# Design review of a minibinder against Yersinia pestis TyeA

Target, TyeA from Yersinia pestis: MAYDLSEFMGDIVALVDKRWAGIHDIEHLANAFSLPTPEIKVRFYQDLKRMFRLFPLGVFSDEEQRQNLLQMCQNAIDMAIESEEEELSELD

Starting binder: MSEKEYQEVLKGFKKRLKKAVKKSGMAKSKKAFDKHFEGLVGFMIDEFREFKKTHDVSAAEVYSVYLDFFHIFLEVNEDVLEKILKAEAQ

Computed backbone of the complex, before any changes:
């Protein structure tokens, strides 16, 4: 069965409930969608970061946790950009 | 499904989303926005589920459709929040 949007939103809520998220938690969301290229992953992680910025501050345990989530999204963006650049250089 | 038909689906979703924002009253203040935001996330999930029930979406298409719905959701809410914050800063 294909990964459902309600499961995705449930996974997002679970990340907010975590005391401390790692980059692998963020990457898990992209992997669940089987996103085919680093370029599409960059778009996905950018949108995910935008989503967390829209969340009411009260859903986070504190500002440090909120900043951790935003930073892990940015780290995932940066790694996906690096992966995209590596793929392009290897086509030669 | 034709690209033209799909674009009409996306336009319909955006219109219904804006209507849901208006009906909830979440555009009135930051406090109202925060109170109703989670419910609006549920609205997007329900719209996507209904789309999947009424259309044959392959596993290869699922992420594309999801990203389009999600992108529209973000655009609408960011615009609403921006207007709220500008009004409250004055």
């Amino acid at each position: 069965m294909a990964y459902d949007l309600s499961e995705f939103m449930g996974d997002i809520v679970a990340l907010v409930d975590k005391r401390w998220a790692g980059i692998h938690d963020i990457e898990h969301l992209a992997n669940a969608f089987s996103l085919p290229t680093p370029e599409i992953k960059v778009r996905f992680y950018q949108d995910l970061k935008r989503m967390f910025r829209l969340f009411p501050l009260g859903v986070f345990s504190d500002e440090e946790q909120r900043q951790n989530l935003l930073q892990m999204c940015q780290n995932a963006i940066d790694m996906a950009i690096e992966s995209e650049e590596e793929e392009l250089s290897e086509l030669d | 499904m034709s690209e033209k038909e799909y674009q009409e689906v996306l336009k319909g979703f955006k219109k219904r989303l804006k209507k849901a924002v208006k009906k909830s009253g979440m555009a009135k203040s930051k406090k109202a926005f925060d109170k109703h935001f989670e419910g609006l996330v549920g609205f997007m999930i329900d719209e996507f589920r209904e789309f999947k029930k009424t259309h044959d979406v392959s596993a290869a298409e699922v992420y594309s459709v999801y990203l389009d719905f999600f992108h529209i959701f973000l655009e609408v809410n960011e615009d609403v929040l921006e207007k709220i914050l500008k009004a409250e800063a004055q």

All structures and binding effects described here were computed, not measured.

Trial 1. Binder helix 3 received three substitutions: Tyr63 to Thr, Tyr66 to Phe and Phe70 to Leu. Relative to the starting baseline, they seemed to leave predicted complex formation unaffected, and were not kept. Thr63 traded packing against target Phe33, Leu35, Pro36 and Ile40 for a hydrogen bond to the Phe33 backbone. Phe66 kept the tyrosine's partners, while Leu70 lost target Met51. New contacts between binder His71 and target Arg43 may have offset the losses.

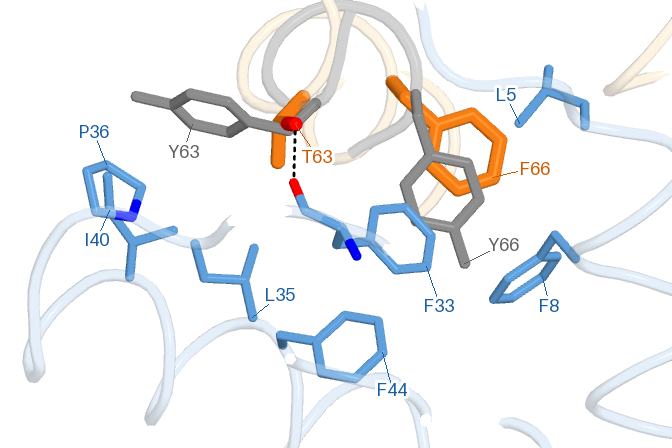
Tyr66 to Phe and Tyr63 to Thr, with old side chains in gray, new ones in orange, and target residues including Leu5, Phe8, Phe33 and Leu35 in blue. The close-ups each come from a single predicted structure, whose polar contacts are dashed; the text follows the consensus of the predictions, so the two can differ.

Trial 2. In the computational screen, Leu74 to Thr in binder helix 3 was predicted to strengthen binding, and it entered the baseline. Leucine had lain against target Asp47, Arg50 and Met51. Threonine kept the latter two, while binder Leu67, Phe70 and Leu81 gained target Leu35, Leu48 and Leu54, respectively. A more polar side chain may have suited this partly charged patch and let the helix settle.

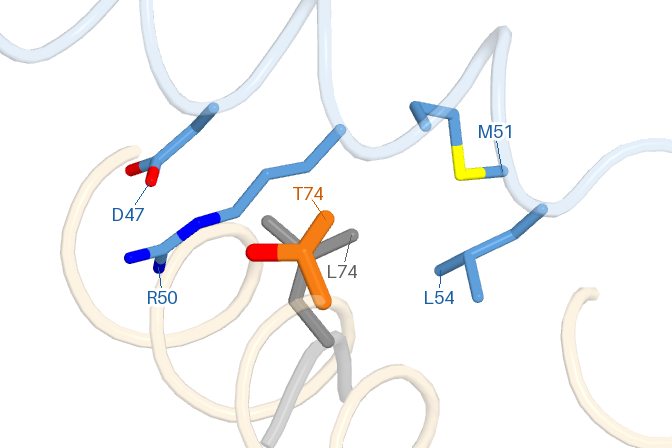
Leu74 to Thr, with target Asp47, Arg50, Met51 and Leu54.

Trial 3. Per the model, Ala59 to Lys in binder helix 3 probably boosted affinity, and it was carried forward. Neither residue made a lasting target contact. Farther along the helix, binder Glu78 gained a salt bridge to target Arg53, but the contacts did not explain how the lysine helped.

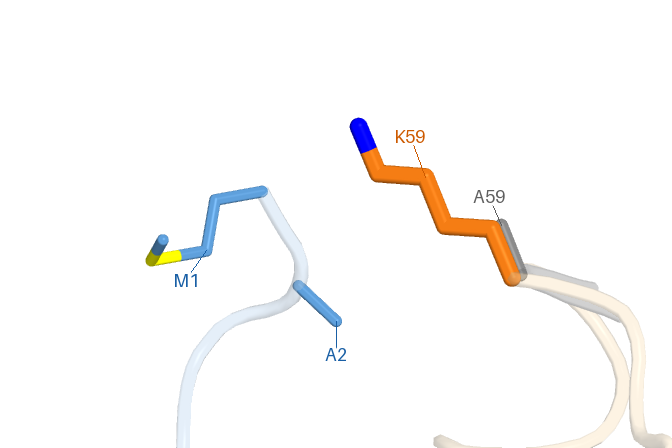
Ala59 to Lys, with target Met1 and Ala2.

Trial 4. Relative to the baseline, Asp68 to Leu in binder helix 3 seemed to strongly disfavor modelled complex formation, and was dropped. Aspartate had formed a salt bridge with target Arg43, and the variant could not be placed reliably on the target. Leucine cannot pair with that charge, which suggested that the bridge was an important anchor.

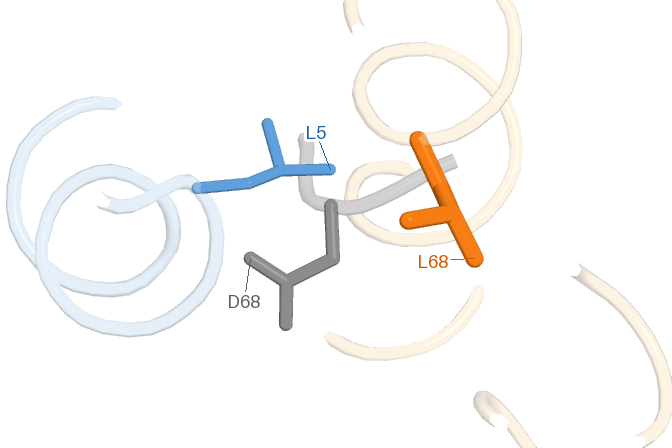
Asp68 to Leu, with the old binder overlaid on the new pose and target Leu5 drawn.

Trial 5. Thr74 to Asp in binder helix 3 was predicted to weaken binding greatly, so threonine stayed. It had sat against target Asp47, Arg50 and Met51 in the baseline, whereas the variant gave no trustworthy complex. Aspartate's short side chain may have held a negative charge near target Asp47 without adequate compensation.

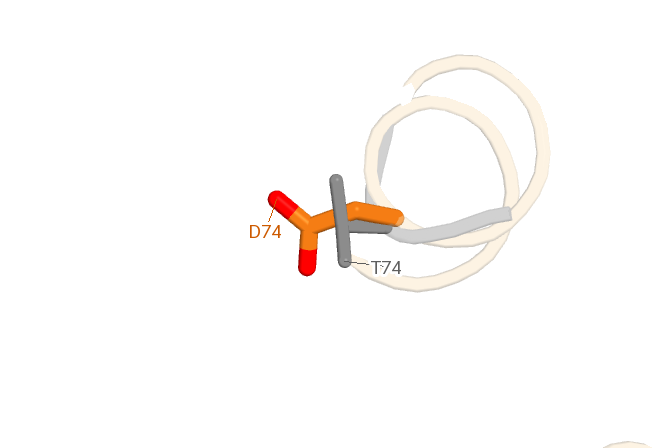
Thr74 to Asp, with the old binder overlaid on the new pose and no target residue near enough to draw.

Trial 6. Glu38 to Phe in binder helix 2 was combined with Val62 to Leu and Glu75 to Leu in helix 3. Per the model, the set probably raised affinity slightly, and all three were kept. Neither glutamate had engaged the target consistently. Phe38 now met a hydrophobic patch of target Phe55, Pro56 and Val59, and Leu75 rested against target Arg50. Position 62 only grazed target Ala2, before and after. The added nonpolar packing plausibly helped, though no single substitution could be credited.

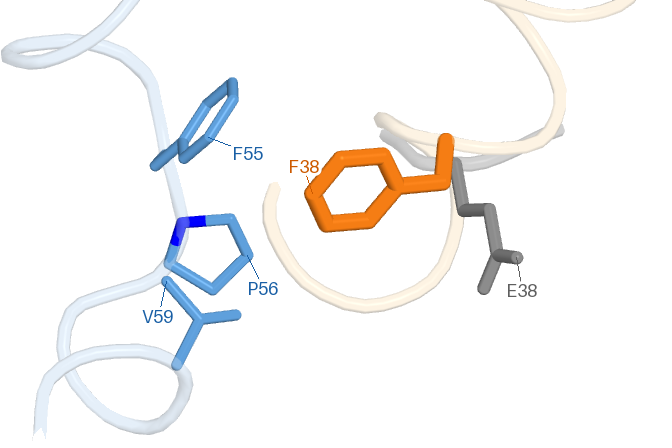
Glu38 to Phe, with target Phe55, Pro56 and Val59.

Trial 7. Against the baseline, Phe48 to Gly in binder helix 2 seemed to favor predicted complex formation, and was adopted. The ring had leaned on target Leu5, which glycine scarcely reached, and binder Leu67 lost target Leu35. The contacts did not account for the gain, and glycine usually destabilizes a helix.

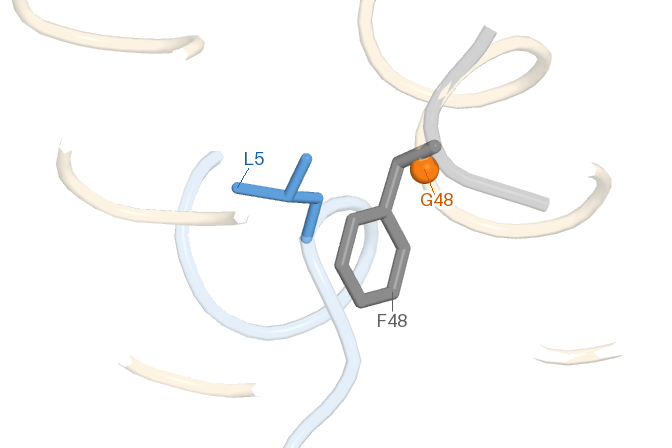
Phe48 to Gly, with target Leu5.

Trial 8. Met44 to Ile and Ile45 to Phe in binder helix 2, with Asn77 to Ala in helix 3, were predicted to weaken binding and were discarded. Each position kept its target partners: Met9 for residue 44, Leu5, Ser6 and Met9 for residue 45, and Leu54 for residue 77. Elsewhere, some packing was gained, but binder Arg49 lost its salt bridge to target Asp4. The reshaped side chains may have fitted less well, although their effects could not be separated.

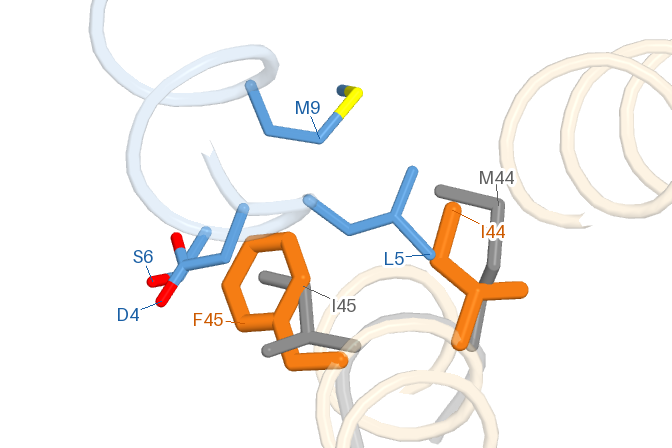
Ile45 to Phe and Met44 to Ile, with target Asp4, Leu5, Ser6 and Met9.

Trial 9. Per the model, Asn77 to Met in binder helix 3 probably did not alter affinity, and the baseline stood. Both side chains touched target Leu54, so the more hydrophobic one found no new partner. Binder Phe37 gained target Pro56 while binder Glu78 lost its bridge to target Arg53, perhaps an even exchange.

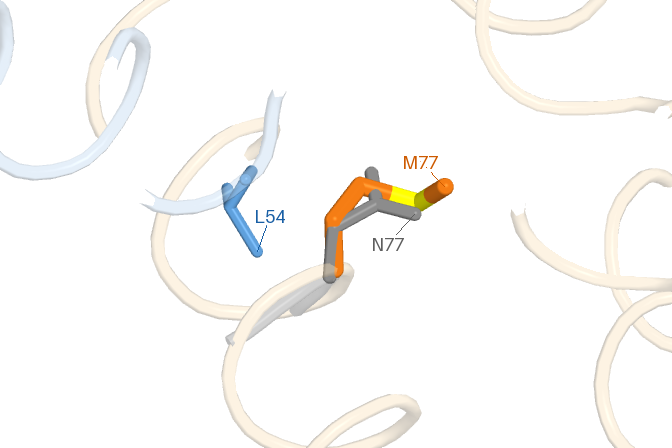
Asn77 to Met, with target Leu54.

Trial 10. Relative to the baseline, Thr74 to Glu in binder helix 3 seemed to leave computed complex formation unaffected, and was not kept. Glutamate retained threonine's packing, added target Leu54 and replaced the hydrogen bond to target Arg50 with a salt bridge. However, it lay near the like charge of target Asp47, and the binder's bridges to target Asp4 and Arg53 disappeared. Its longer reach toward Arg50 may explain why it was tolerated where aspartate was not.

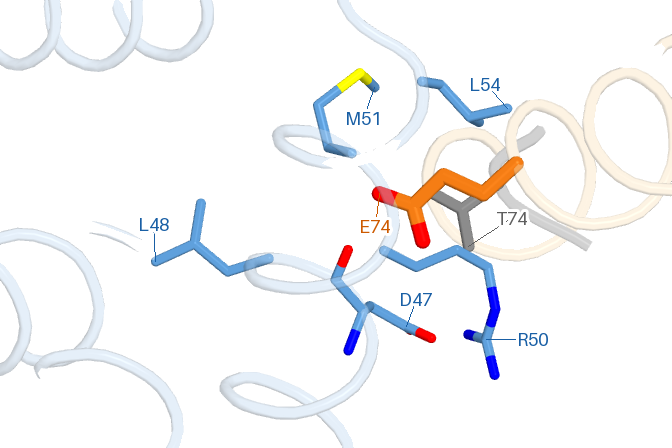
Thr74 to Glu, with target Asp47, Leu48, Arg50, Met51 and Leu54.

Trial 11. In the screen, Val41 to Gln in binder helix 2 was predicted to leave binding unchanged, so valine remained. Glutamine preserved the contact with target Met9 and also reached Met51, while binder Arg49 lost its hydrogen bond to target Ser6. The cost of placing a polar amide between methionines may have cancelled the extra packing.

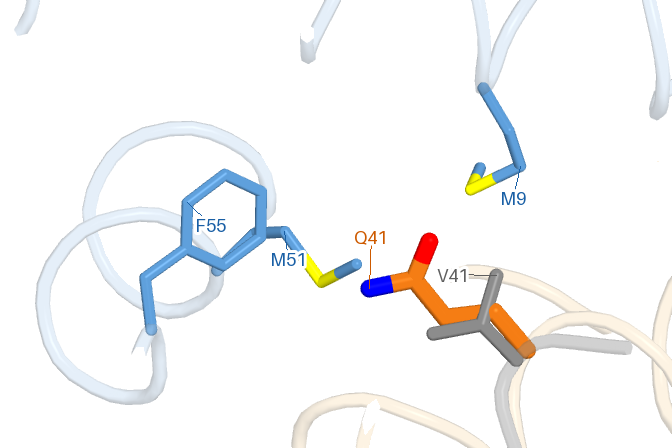
Val41 to Gln, with target Met9, Met51 and Phe55.

Trial 12. Per the model, Ile45 to Ser in binder helix 2 probably lowered affinity sharply, and it was rejected. Isoleucine had covered target Leu5, Ser6 and Met9; with serine, no dependable binding arrangement emerged. A small polar side chain presumably could not fill this largely hydrophobic site.

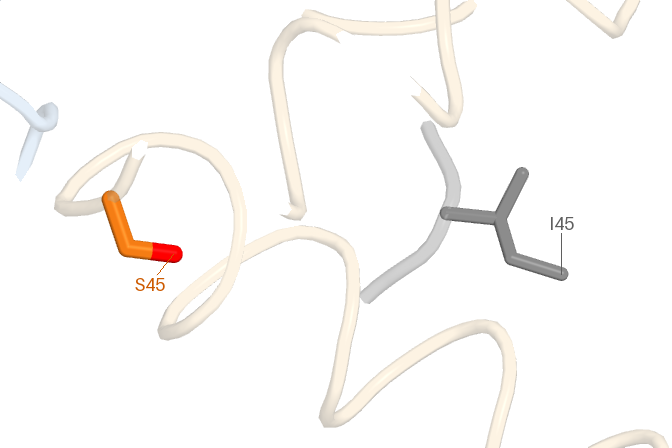
Ile45 to Ser, with the old binder overlaid on the new pose and no target residue within drawing range.

Trial 13. Compared with the baseline, Glu78 to Tyr in binder helix 3 seemed to make little difference to predicted complex formation, and was set aside. Salt bridges to target Arg50 and Arg53 gave way to packing against both arginines and Leu54, plus a hydrogen bond to Arg53. These apparently compensated, even though binder Arg49 also lost its links to target Asp4 and Ser6.

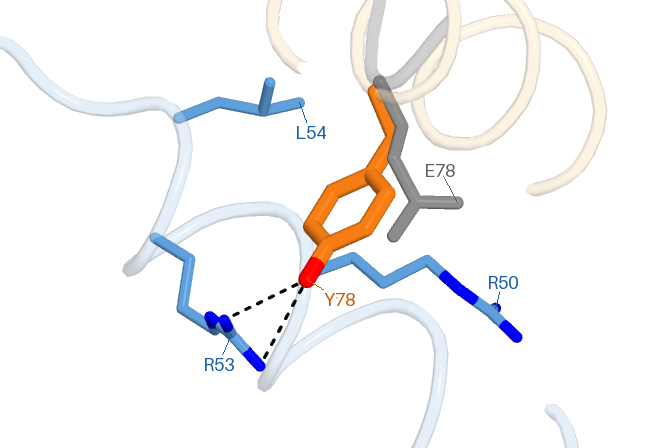
Glu78 to Tyr, with target Arg50, Arg53 and Leu54.

Trial 14. Arg49 to His in binder helix 2, with Tyr66 to His and Leu67 to Trp in helix 3, was predicted to weaken binding, and none was retained. His49 offered only a hydrogen bond to target Asp4, where arginine had made a salt bridge and also bonded to Ser6. His66 added target Phe33 to the tyrosine's partners. Trp67 kept target Phe33 but left Phe44, spreading over Leu35, Pro36 and Ile40. The broader contact may have been a poorer fit, but no substitution was tested alone.

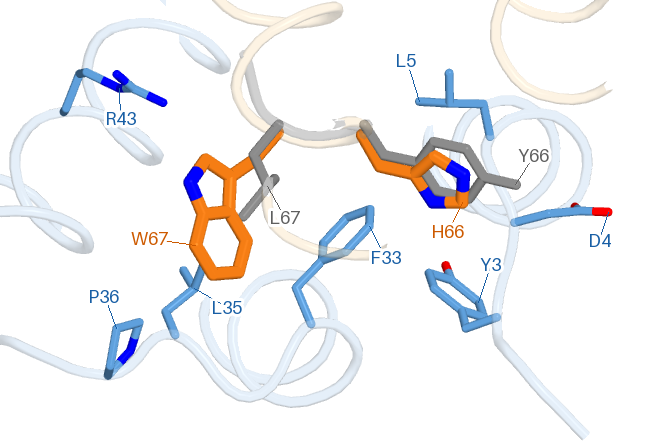
Leu67 to Trp and Tyr66 to His, with target residues including Asp4, Leu5, Phe33, Leu35 and Pro36.

Trial 15. Met44 to Ile in binder helix 2 accompanied Phe70 to Tyr and Thr74 to Trp in helix 3. Per the model, they probably lowered affinity severely, and the baseline was kept. Previously, Met44 had touched target Met9, Thr74 had hydrogen-bonded to target Arg50, and Phe70 had nestled among target Phe8, Ile12, Asp47, Leu48 and Met51. The variant's placement was too uncertain to assign contacts. A buried hydroxyl or crowding by tryptophan could have contributed, but the cause remained unresolved.

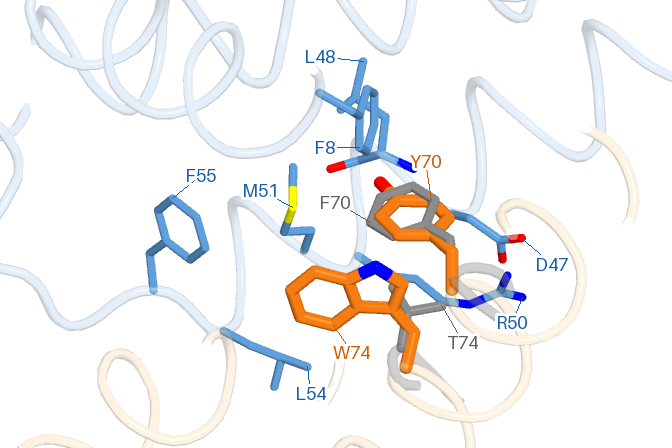
Phe70 to Tyr and Thr74 to Trp, with target residues including Phe8, Asp47, Leu48, Arg50 and Met51.

Trial 16. Relative to the baseline, Phe73 to Met in binder helix 3 seemed to leave modelled complex formation unaffected, and was not adopted. Both residues contacted target Met51, and binder Met44 gained target Leu5. A flexible nonpolar side chain apparently served as well as the ring.

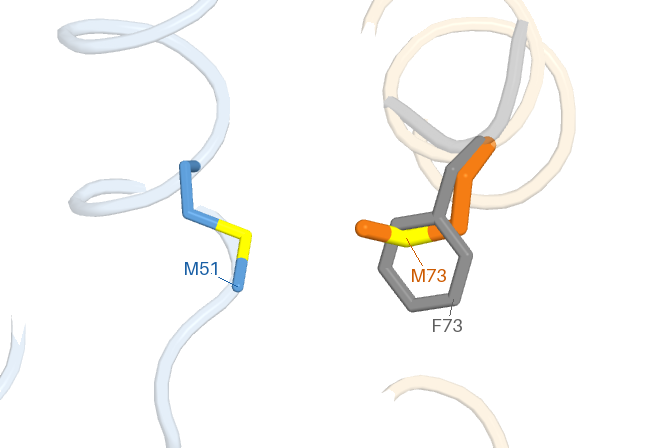
Phe73 to Met, with target Met51.

The best design was the baseline set in trial 7, which was predicted to bind far better than the start. It carried Glu38 to Phe, Phe48 to Gly, Ala59 to Lys, Val62 to Leu, Leu74 to Thr and Glu75 to Leu.

Final binder: MSEKEYQEVLKGFKKRLKKAVKKSGMAKSKKAFDKHFFGLVGFMIDEGREFKKTHDVSKAELYSVYLDFFHIFTLVNEDVLEKILKAEAQ

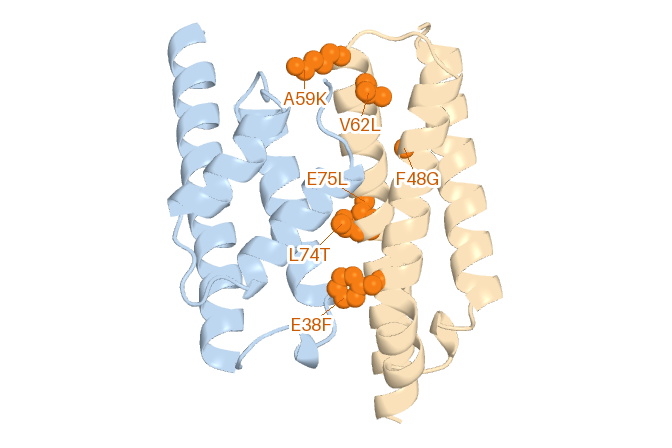
The whole final complex, with the target in pale blue, the binder in pale orange and side chains that differ from the start as orange spheres.

The predictions favored a hydrophobic face on binder helices 2 and 3, edged with complementary charges. Binder Ile45 covered target Leu5 and Met9, binder Phe37 and Phe38 lay around target Phe55, binder Leu67 met target Phe33 and Phe44, and binder Phe70 sat among target Phe8, Ile12, Leu48 and Met51. Among interface positions, single substitutions gave the clearest support to a sizeable nonpolar residue at binder position 45, an acid at 68 facing target Arg43, and threonine at 74, where glutamate did about as well. Binder Gly48 and Lys59 were also favored, for unclear reasons, while positions 41, 73, 77 and 78 each tolerated an alternative. The predictions argued against binder Ser45, Leu68 and Asp74 and, less specifically, against the combinations that put larger aromatics at 45, 67, 70 or 74.